Side-chain changes in a minibinder against bacterial cytochrome c

The target is a bacterial cytochrome c, or one domain of it: MQNQPIHFGPNGTAPRSHALARLVVLGAGLAASCGGGGGGDRLTKEELIAQGDAICKKHRDKFEAIDFPKTDPTSPETSDEVLEQFGGALDQGVTIFRDQIGELRDLNPPEDFEEAYDGAMDGLDGAVDSLDEAAGAAHDADRDKLREALDESNRRGEAADKVARDYGFQVCGAES

The starting binder is a 63-residue miniprotein: MKSFDEKFYDLAKEVVEKGVTDREELRKLARKHFPGMYPVFQLAFILMSRNRELAEKVLEKMK

Here is the predicted structure of the unmutated complex.
Amino acid sequence: MQNQPIHFGPNGTAPRSHALARLVVLGAGLAASCGGGGGGDRLTKEELIAQGDAICKKHRDKFEAIDFPKTDPTSPETSDEVLEQFGGALDQGVTIFRDQIGELRDLNPPEDFEEAYDGAMDGLDGAVDSLDEAAGAAHDADRDKLREALDESNRRGEAADKVARDYGFQVCGAES
Amino acid sequence: MKSFDEKFYDLAKEVVEKGVTDREELRKLARKHFPGMYPVFQLAFILMSRNRELAEKVLEKMK
């Protein structure tokens, strides 16, 4: 029995053999509430952490695939043309992060964590707005504004990072 | 307190001084110096993971 995430051997699509979808459904066998519905059913703490970390890892992998120019974007020696390329790469990152936040907001946290969770998502929206400003500054070759926007983006994300770390997320928060 | 430049310099310094080559170790160092959630620590990680020469150039900038 091979353990591949999309293992085509056991369940190709042959009509006679589709009885064995490998049921690797996170949480399906353990919780009465499988985190399905987007609003009705609340996840347990463990389900929120597992599903949130999966979302954060997926988007981390997408961000790491962006072809950033090999440069120090804050160096005065980085050309305006390279900063334009850097701005284009940041635009892709902004899209990835907005998608991540949208997916995280679709999760329904435990009632006693909902306010903190929503506040963290609002903080992340602010952080990604500042990253979008950094992208614009890079397109404009405005190095001072780029630096300031990156600083602000990092600062705006700190509270959300603390919330995630304190709650027990392993991927979504900065782990030491 | 520390600006992006200063944090990026501090990260570059640790990468060079410790001879960091492992991807997961680099990710942890980036998170240490940029403790906010995505996106900034991932940006720093990606930039440093691409080559050792960039870290050395960053160190020269901040002398």
């Amino acid at each position: 029995m091979q353990n591949q995430p999309i293992h085509f051997g056991p369940n190709g699509t042959a009509p006679r053999s589709h009885a064995l979808a490998r049921l690797v459904v996170l949480g399906a066998g353990l919780a009465a509430s499988c985190g399905g519905g987007g609003g009705g059913d609340r996840l347990t703490k463990e389900e929120l952490i597992a599903q949130g970390d999966a979302i954060c890892k997926k988007h981390r992998d997408k961000f790491e695939a962006i072809d950033f120019p090999k440069t120090d974007p804050t160096s005065p020696e980085t050309s305006d043309e390279v900063l334009e390329q850097f701005g284009g790469a940041l635009d892709q990152g902004v899209t990835i992060f907005r998608d991540q936040i949208g997916e995280l907001r679709d999760l329904n946290p435990p009632e006693d964590f909902e306010e903190a969770y929503d506040g963290a998502m609002d903080g992340l929206d602010g952080a990604v707005d500042s990253l979008d400003e950094a992208a614009g500054a890079a397109h404009d070759a405005d190095r001072d504004k780029l630096r300031e926007a990156l600083d602000e983006s990092n600062r705006r994300g700190e509270a959300a990072d603390k919330v995630a770390r304190d709650y027990g997320f392993q991927v979504c928060g900065a782990e030491s | 307190m520390k600006s992006f430049d200063e944090k990026f310099y501090d990260l570059a310094k640790e990468v060079v001084e410790k001879g960091v080559t492992d991807r997961e170790e680099l990710r942890k160092l980036a998170r240490k110096h940029f403790p906010g959630m995505y996106p900034v620590f991932q940006l720093a990680f990606i930039l440093m993971s691409r080559n050792r020469e960039l870290a050395e150039k960053v160190l020269e900038k901040m002398k």

At the site, binder helix 3 lies against a hydrophobic patch formed by target F63, F68, F86 and F97. Binder helices 1 and 4 meet the target loop around D72 and T74, while helix 2 faces target R60 and E64. All structures and binding outcomes here are computed rather than measured. Each design is compared with the parent sequence, the best one so far.

The first design, F4K, replaces a helix 1 phenylalanine that rests on target T74 and L150. It is predicted to bind far worse and has no reliable bound model. A charged lysine probably substitutes poorly for a ring against nonpolar L150.

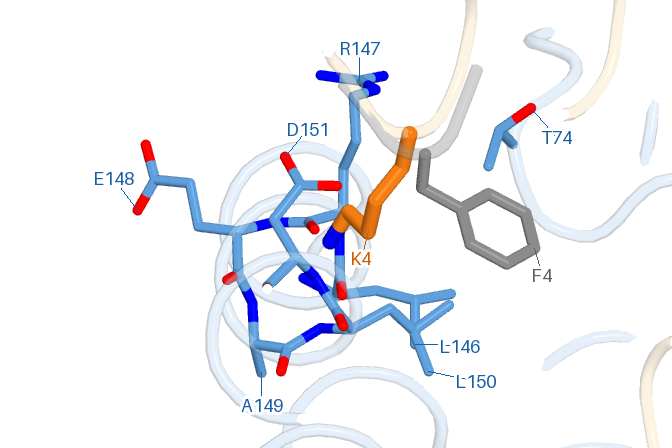
F4K near target T74, L150 and D151, with the old side chain gray, the new one orange and target residues blue. Here and below, any dashes link polar atoms that lie close in one sampled model; the text counts only contacts that most of the models share.

In Q42L+I46R+N51Q+K61L, the original Q42 touches target R60 and F63, and I46 touches target F63, E64 and F68. Binder N51 grazes target K70, and K61 pairs with target D72. Predicted binding is much weaker, with no dependable placement. Arginine beside two aromatic rings is one possible cause.

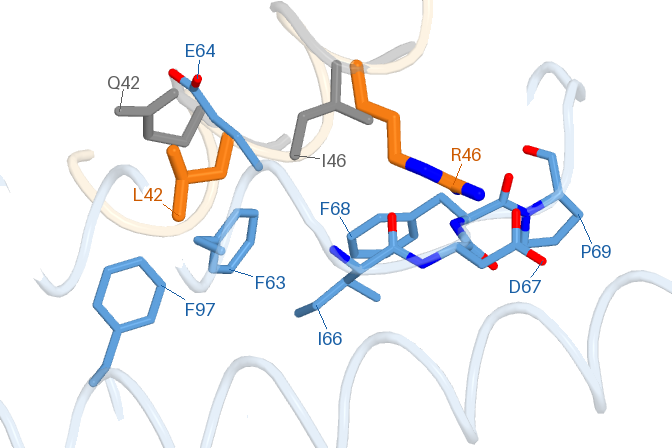
I46R and Q42L near target F63, E64, F68 and F97.

K7V+R23Y+R31A removes three basic side chains, which hydrogen-bond to target N154, pair with target E64 and reach the target G173 backbone, respectively. The combination is predicted to be deleterious. Its binding mode is uncertain, but the lost polar contacts may add up.

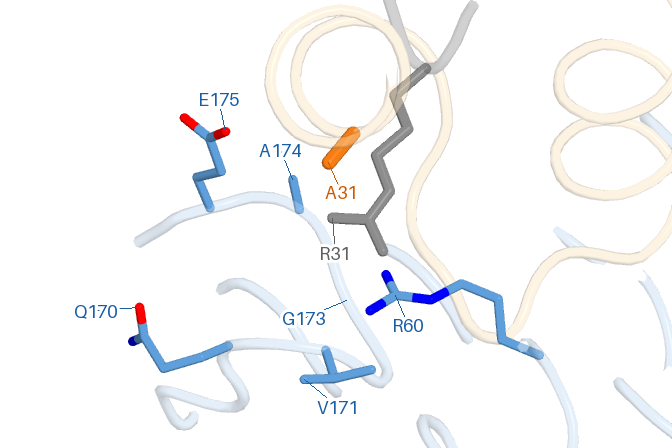
R31A near target G173, A174 and E175.

K7L alters only the helix 1 lysine bonded to target N154. The change is predicted to be neutral and is not kept. Leucine merely brushes N154, suggesting that this hydrogen bond is dispensable.

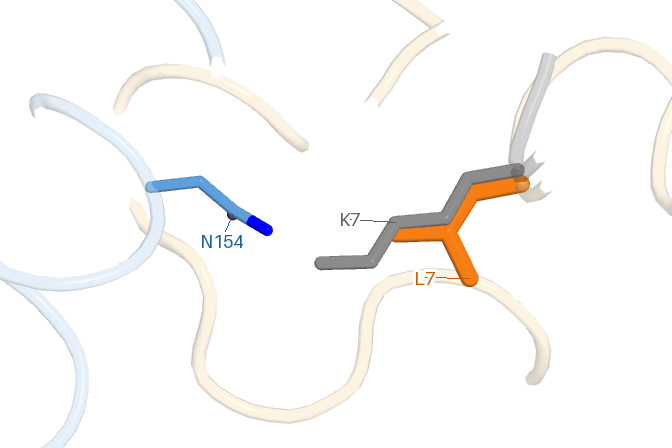
K7L beside target N154.

G36H+P39A+L47S+V58I changes a loop glycine near target G157 and a helix 4 valine on target D72. It also replaces helix 3 residues P39, against target F63, F97 and L131, and L47, against target P73 and F86. This is a far poorer predicted binder, without a trustworthy complex. Smaller side chains at 39 and 47 may leave the hydrophobic patch underfilled.

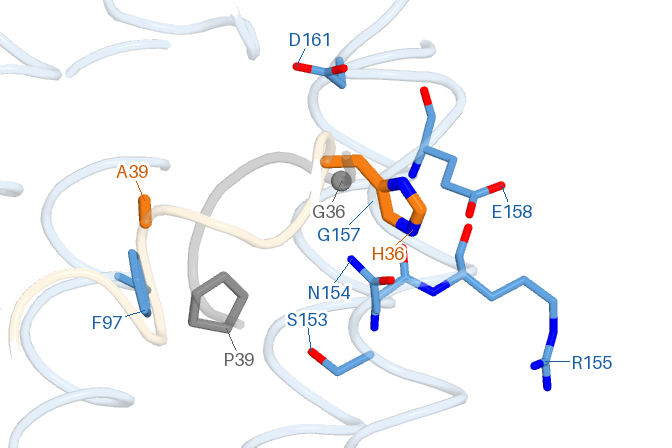
G36H and P39A near target F97, N154, G157 and D161.

D5I+P39L+I46L replaces the aspartate paired with target R147, along with two residues that touch target F63. Predicted binding weakens, and the new contacts cannot be assigned. Either the lost salt bridge or the altered shape of helix 3 could be responsible.

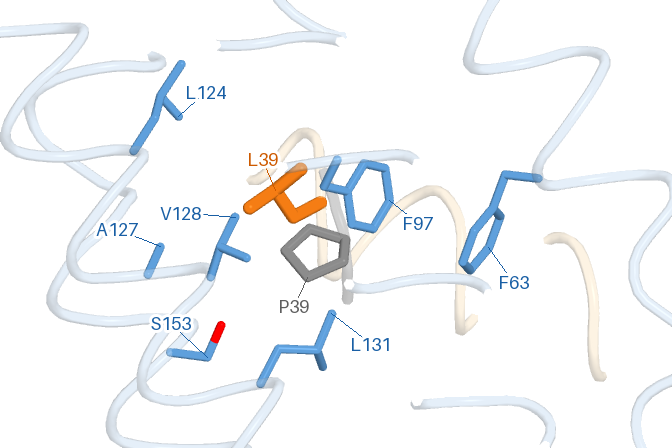
P39L among target F63, F97 and L131.

I46K+L47I+R50N+V58A alters two contacts with the target's aromatic patch, a hydrogen bond to the target I66 backbone and a contact with target D72. The design is predicted to bind worse and cannot be placed reliably. As with arginine earlier, a charge at 46 may suit the nearby rings poorly.

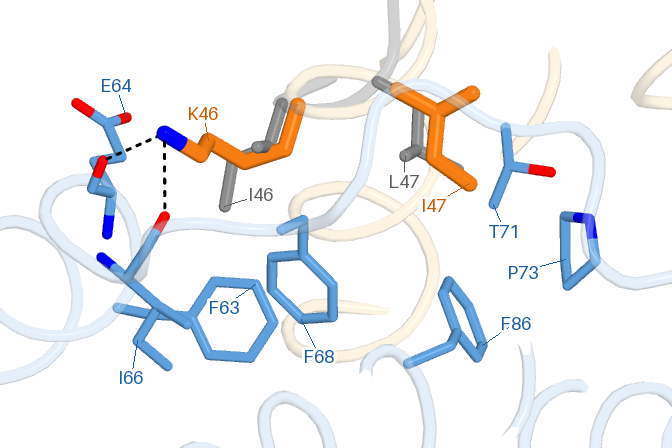
I46K and L47I near target F63, F68 and F86.

In F8H+R23A+L47N, the outgoing F8 lies against target D72, R23 pairs with target E64, and L47 covers target P73 and F86. The set is predicted to be strongly deleterious, leaving the bound geometry unresolved. A polar residue at 47 is again a suspect, though it is not tested alone.

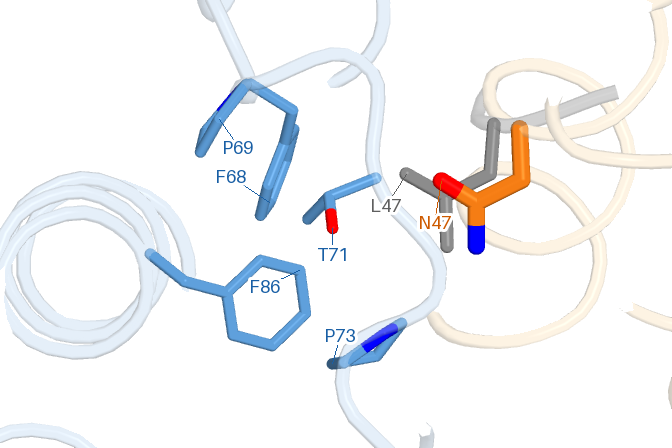
L47N near target F68, P73 and F86.

D5E+Y38I+I46Q+V58I replaces the loop tyrosine lying on target C56, F97 and Q100. The other three positions touch target R147, F63 and D72, respectively. The result is a poorer predicted binder with no clear docking arrangement. Reduced nonpolar contact at 38 or 46 may contribute, and the starting binder remains the parent sequence.

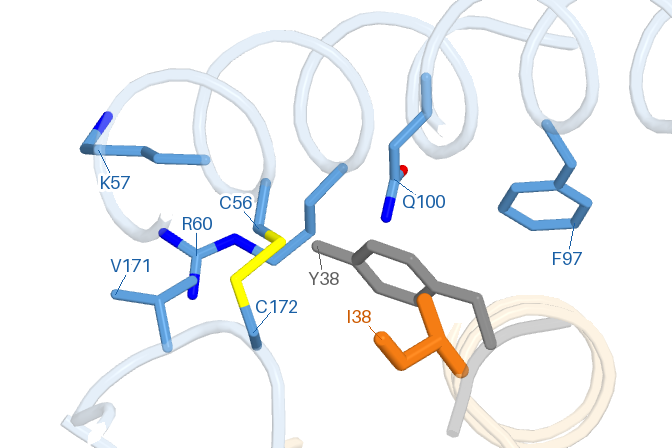
Y38I near target C56, F97 and Q100.

In M37G+R50Q+N51H+K61S, the old M37 touches target L124, A160, D161 and C172. Binder R50 bonds to the target I66 backbone, N51 grazes target K70, and K61 pairs with target D72. This design is predicted to bind better and becomes the parent sequence. Q50 now hydrogen-bonds to the target backbone at E64, I66 and F68, while H51 does so at F68 and P69 and rests on P69 and K70. Gripping this exposed backbone plausibly outweighs the contacts given up at 37 and 61, although no change is isolated.

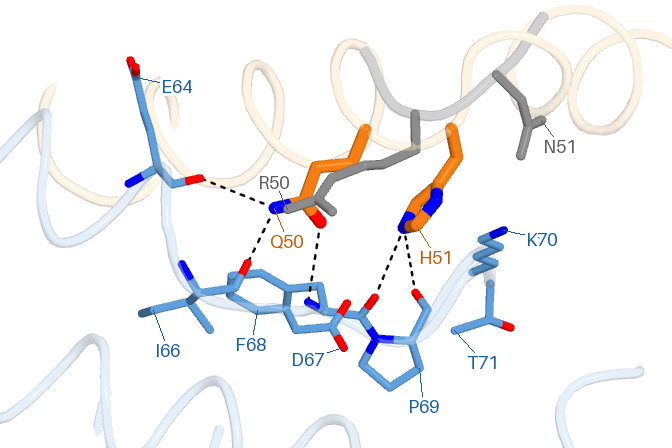
R50Q and N51H along target E64, I66, F68, P69 and K70.

R23K+Q42L+L54P changes the arginine paired with target E64, the glutamine on target R60 and F63, and a helix 4 leucine on target T71 and D72. Predicted binding is weaker. L42 adds contact with target F97, but K23 loses the salt bridge and P54 retains only target T71. Proline may also distort helix 4.

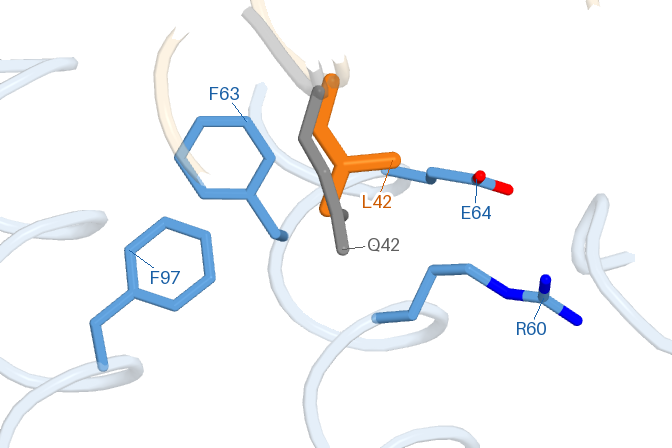
Q42L near target R60, F63 and F97.

D5E+R31L+I46A acts on D5, paired with target R147, and I46, against target F63, E64 and F68. In this parent sequence, R31 pairs with target D161 but also sits close to the like-charged target R165. The combination is predicted to be strongly beneficial, and all three changes carry forward. E5 touches target T74, L31 rests on target A174, and A46 still reaches both rings. Relief of charge repulsion or a closer fit around the small alanine could explain the gain, but their shares cannot be separated.

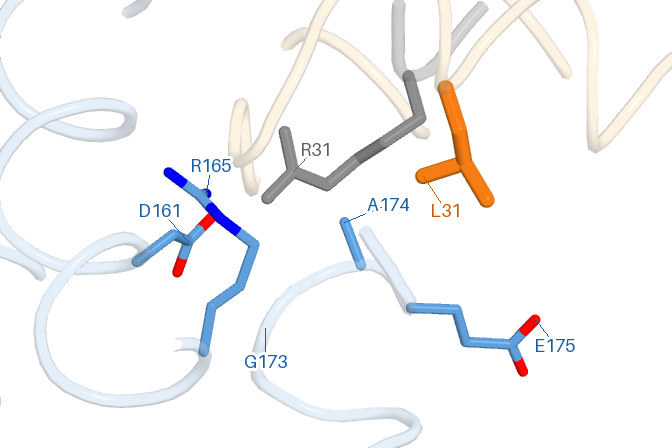
R31L near target D161, R165 and A174.

Y38S replaces the loop tyrosine, which now touches target D161 and C172 and bonds to the target V171 backbone. The design is a better predicted binder and becomes the parent sequence. S38 keeps only a backbone hydrogen bond to target D161, while binder M1 gains contact with target E158. These contacts do not clearly explain the gain, though a smaller residue may let the loop settle.

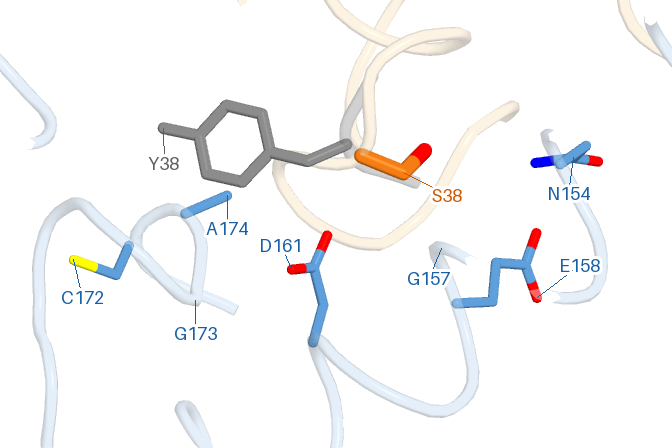
Y38S near target D161 and C172.

S3T adds a methyl group to a residue that skims target D151. Predicted binding is essentially unchanged, so serine stays. Threonine makes equally little contact, as expected of a peripheral position.

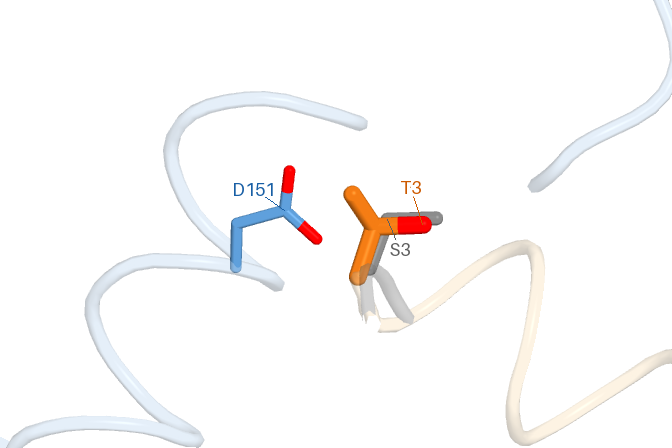
S3T beside target D151.

P35I replaces a loop proline lying against target E158. It is predicted to be neutral and is not adopted. Isoleucine touches target D161 instead, and contacts gained and lost elsewhere appear to balance.

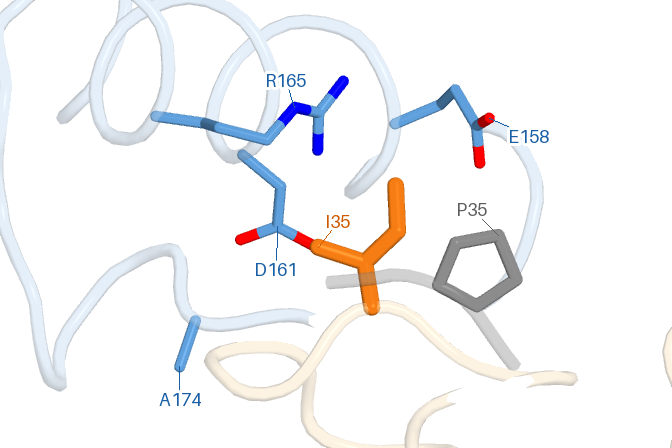
P35I near target E158 and D161.

In F8M+R27S+L47F+L54E, the old F8 and L54 lie on the target loop around D72, R27 pairs with target E64, and L47 fits against target F68, P73 and F86. The design is predicted to bind much worse. M8 has no stable contact, F47 only grazes the target, and binder F4 loses target P73 and T74. S27 bonds to target R60, and E54 shifts to target K70. The larger ring at 47 may not fit, loosening the hold on the neighboring loop.

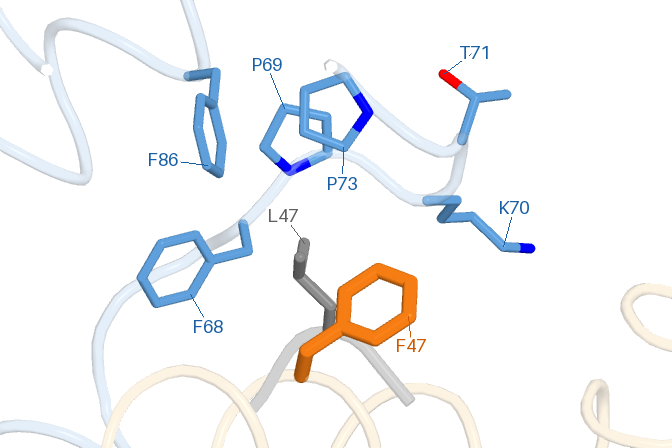
L47F near target F68, P73 and F86.

The best design overall, a far better predicted binder than the start, carries D5E+R31L+M37G+Y38S+I46A+R50Q+N51H+K61S: MKSFEEKFYDLAKEVVEKGVTDREELRKLALKHFPGGSPVFQLAFALMSQHRELAEKVLESMK

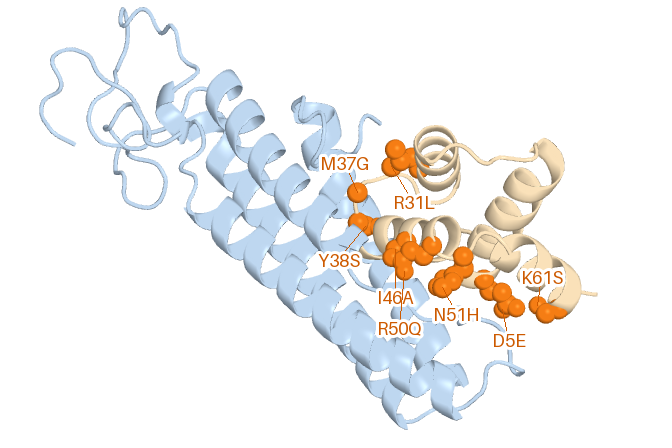
The final complex, with the target pale blue, the binder pale orange and side chains that differ from the start as orange spheres.

The predictions favor a closely fitted nonpolar face on binder helix 3, with P39, L43, a small A46 and L47 covering the target's aromatic patch. They also favor F4 against target P73, T74 and L150. Around this core, the preferred design uses Q50 and H51 to hydrogen-bond to the target backbone, R23 and R27 to pair with target E64, and E5 to pair with target R147. It has an uncharged residue at 31 and small ones at 37 and 38, while positions 3, 7 and 35 tolerate the changes tried.

Single changes support avoiding lysine at 4 and choosing serine over tyrosine at 38. With less certainty, because the evidence comes from combined changes, the predictions disfavor long polar or charged side chains at 46, polar or bulkier ones at 47, replacement of P39, loss of R23 and proline within helix 4.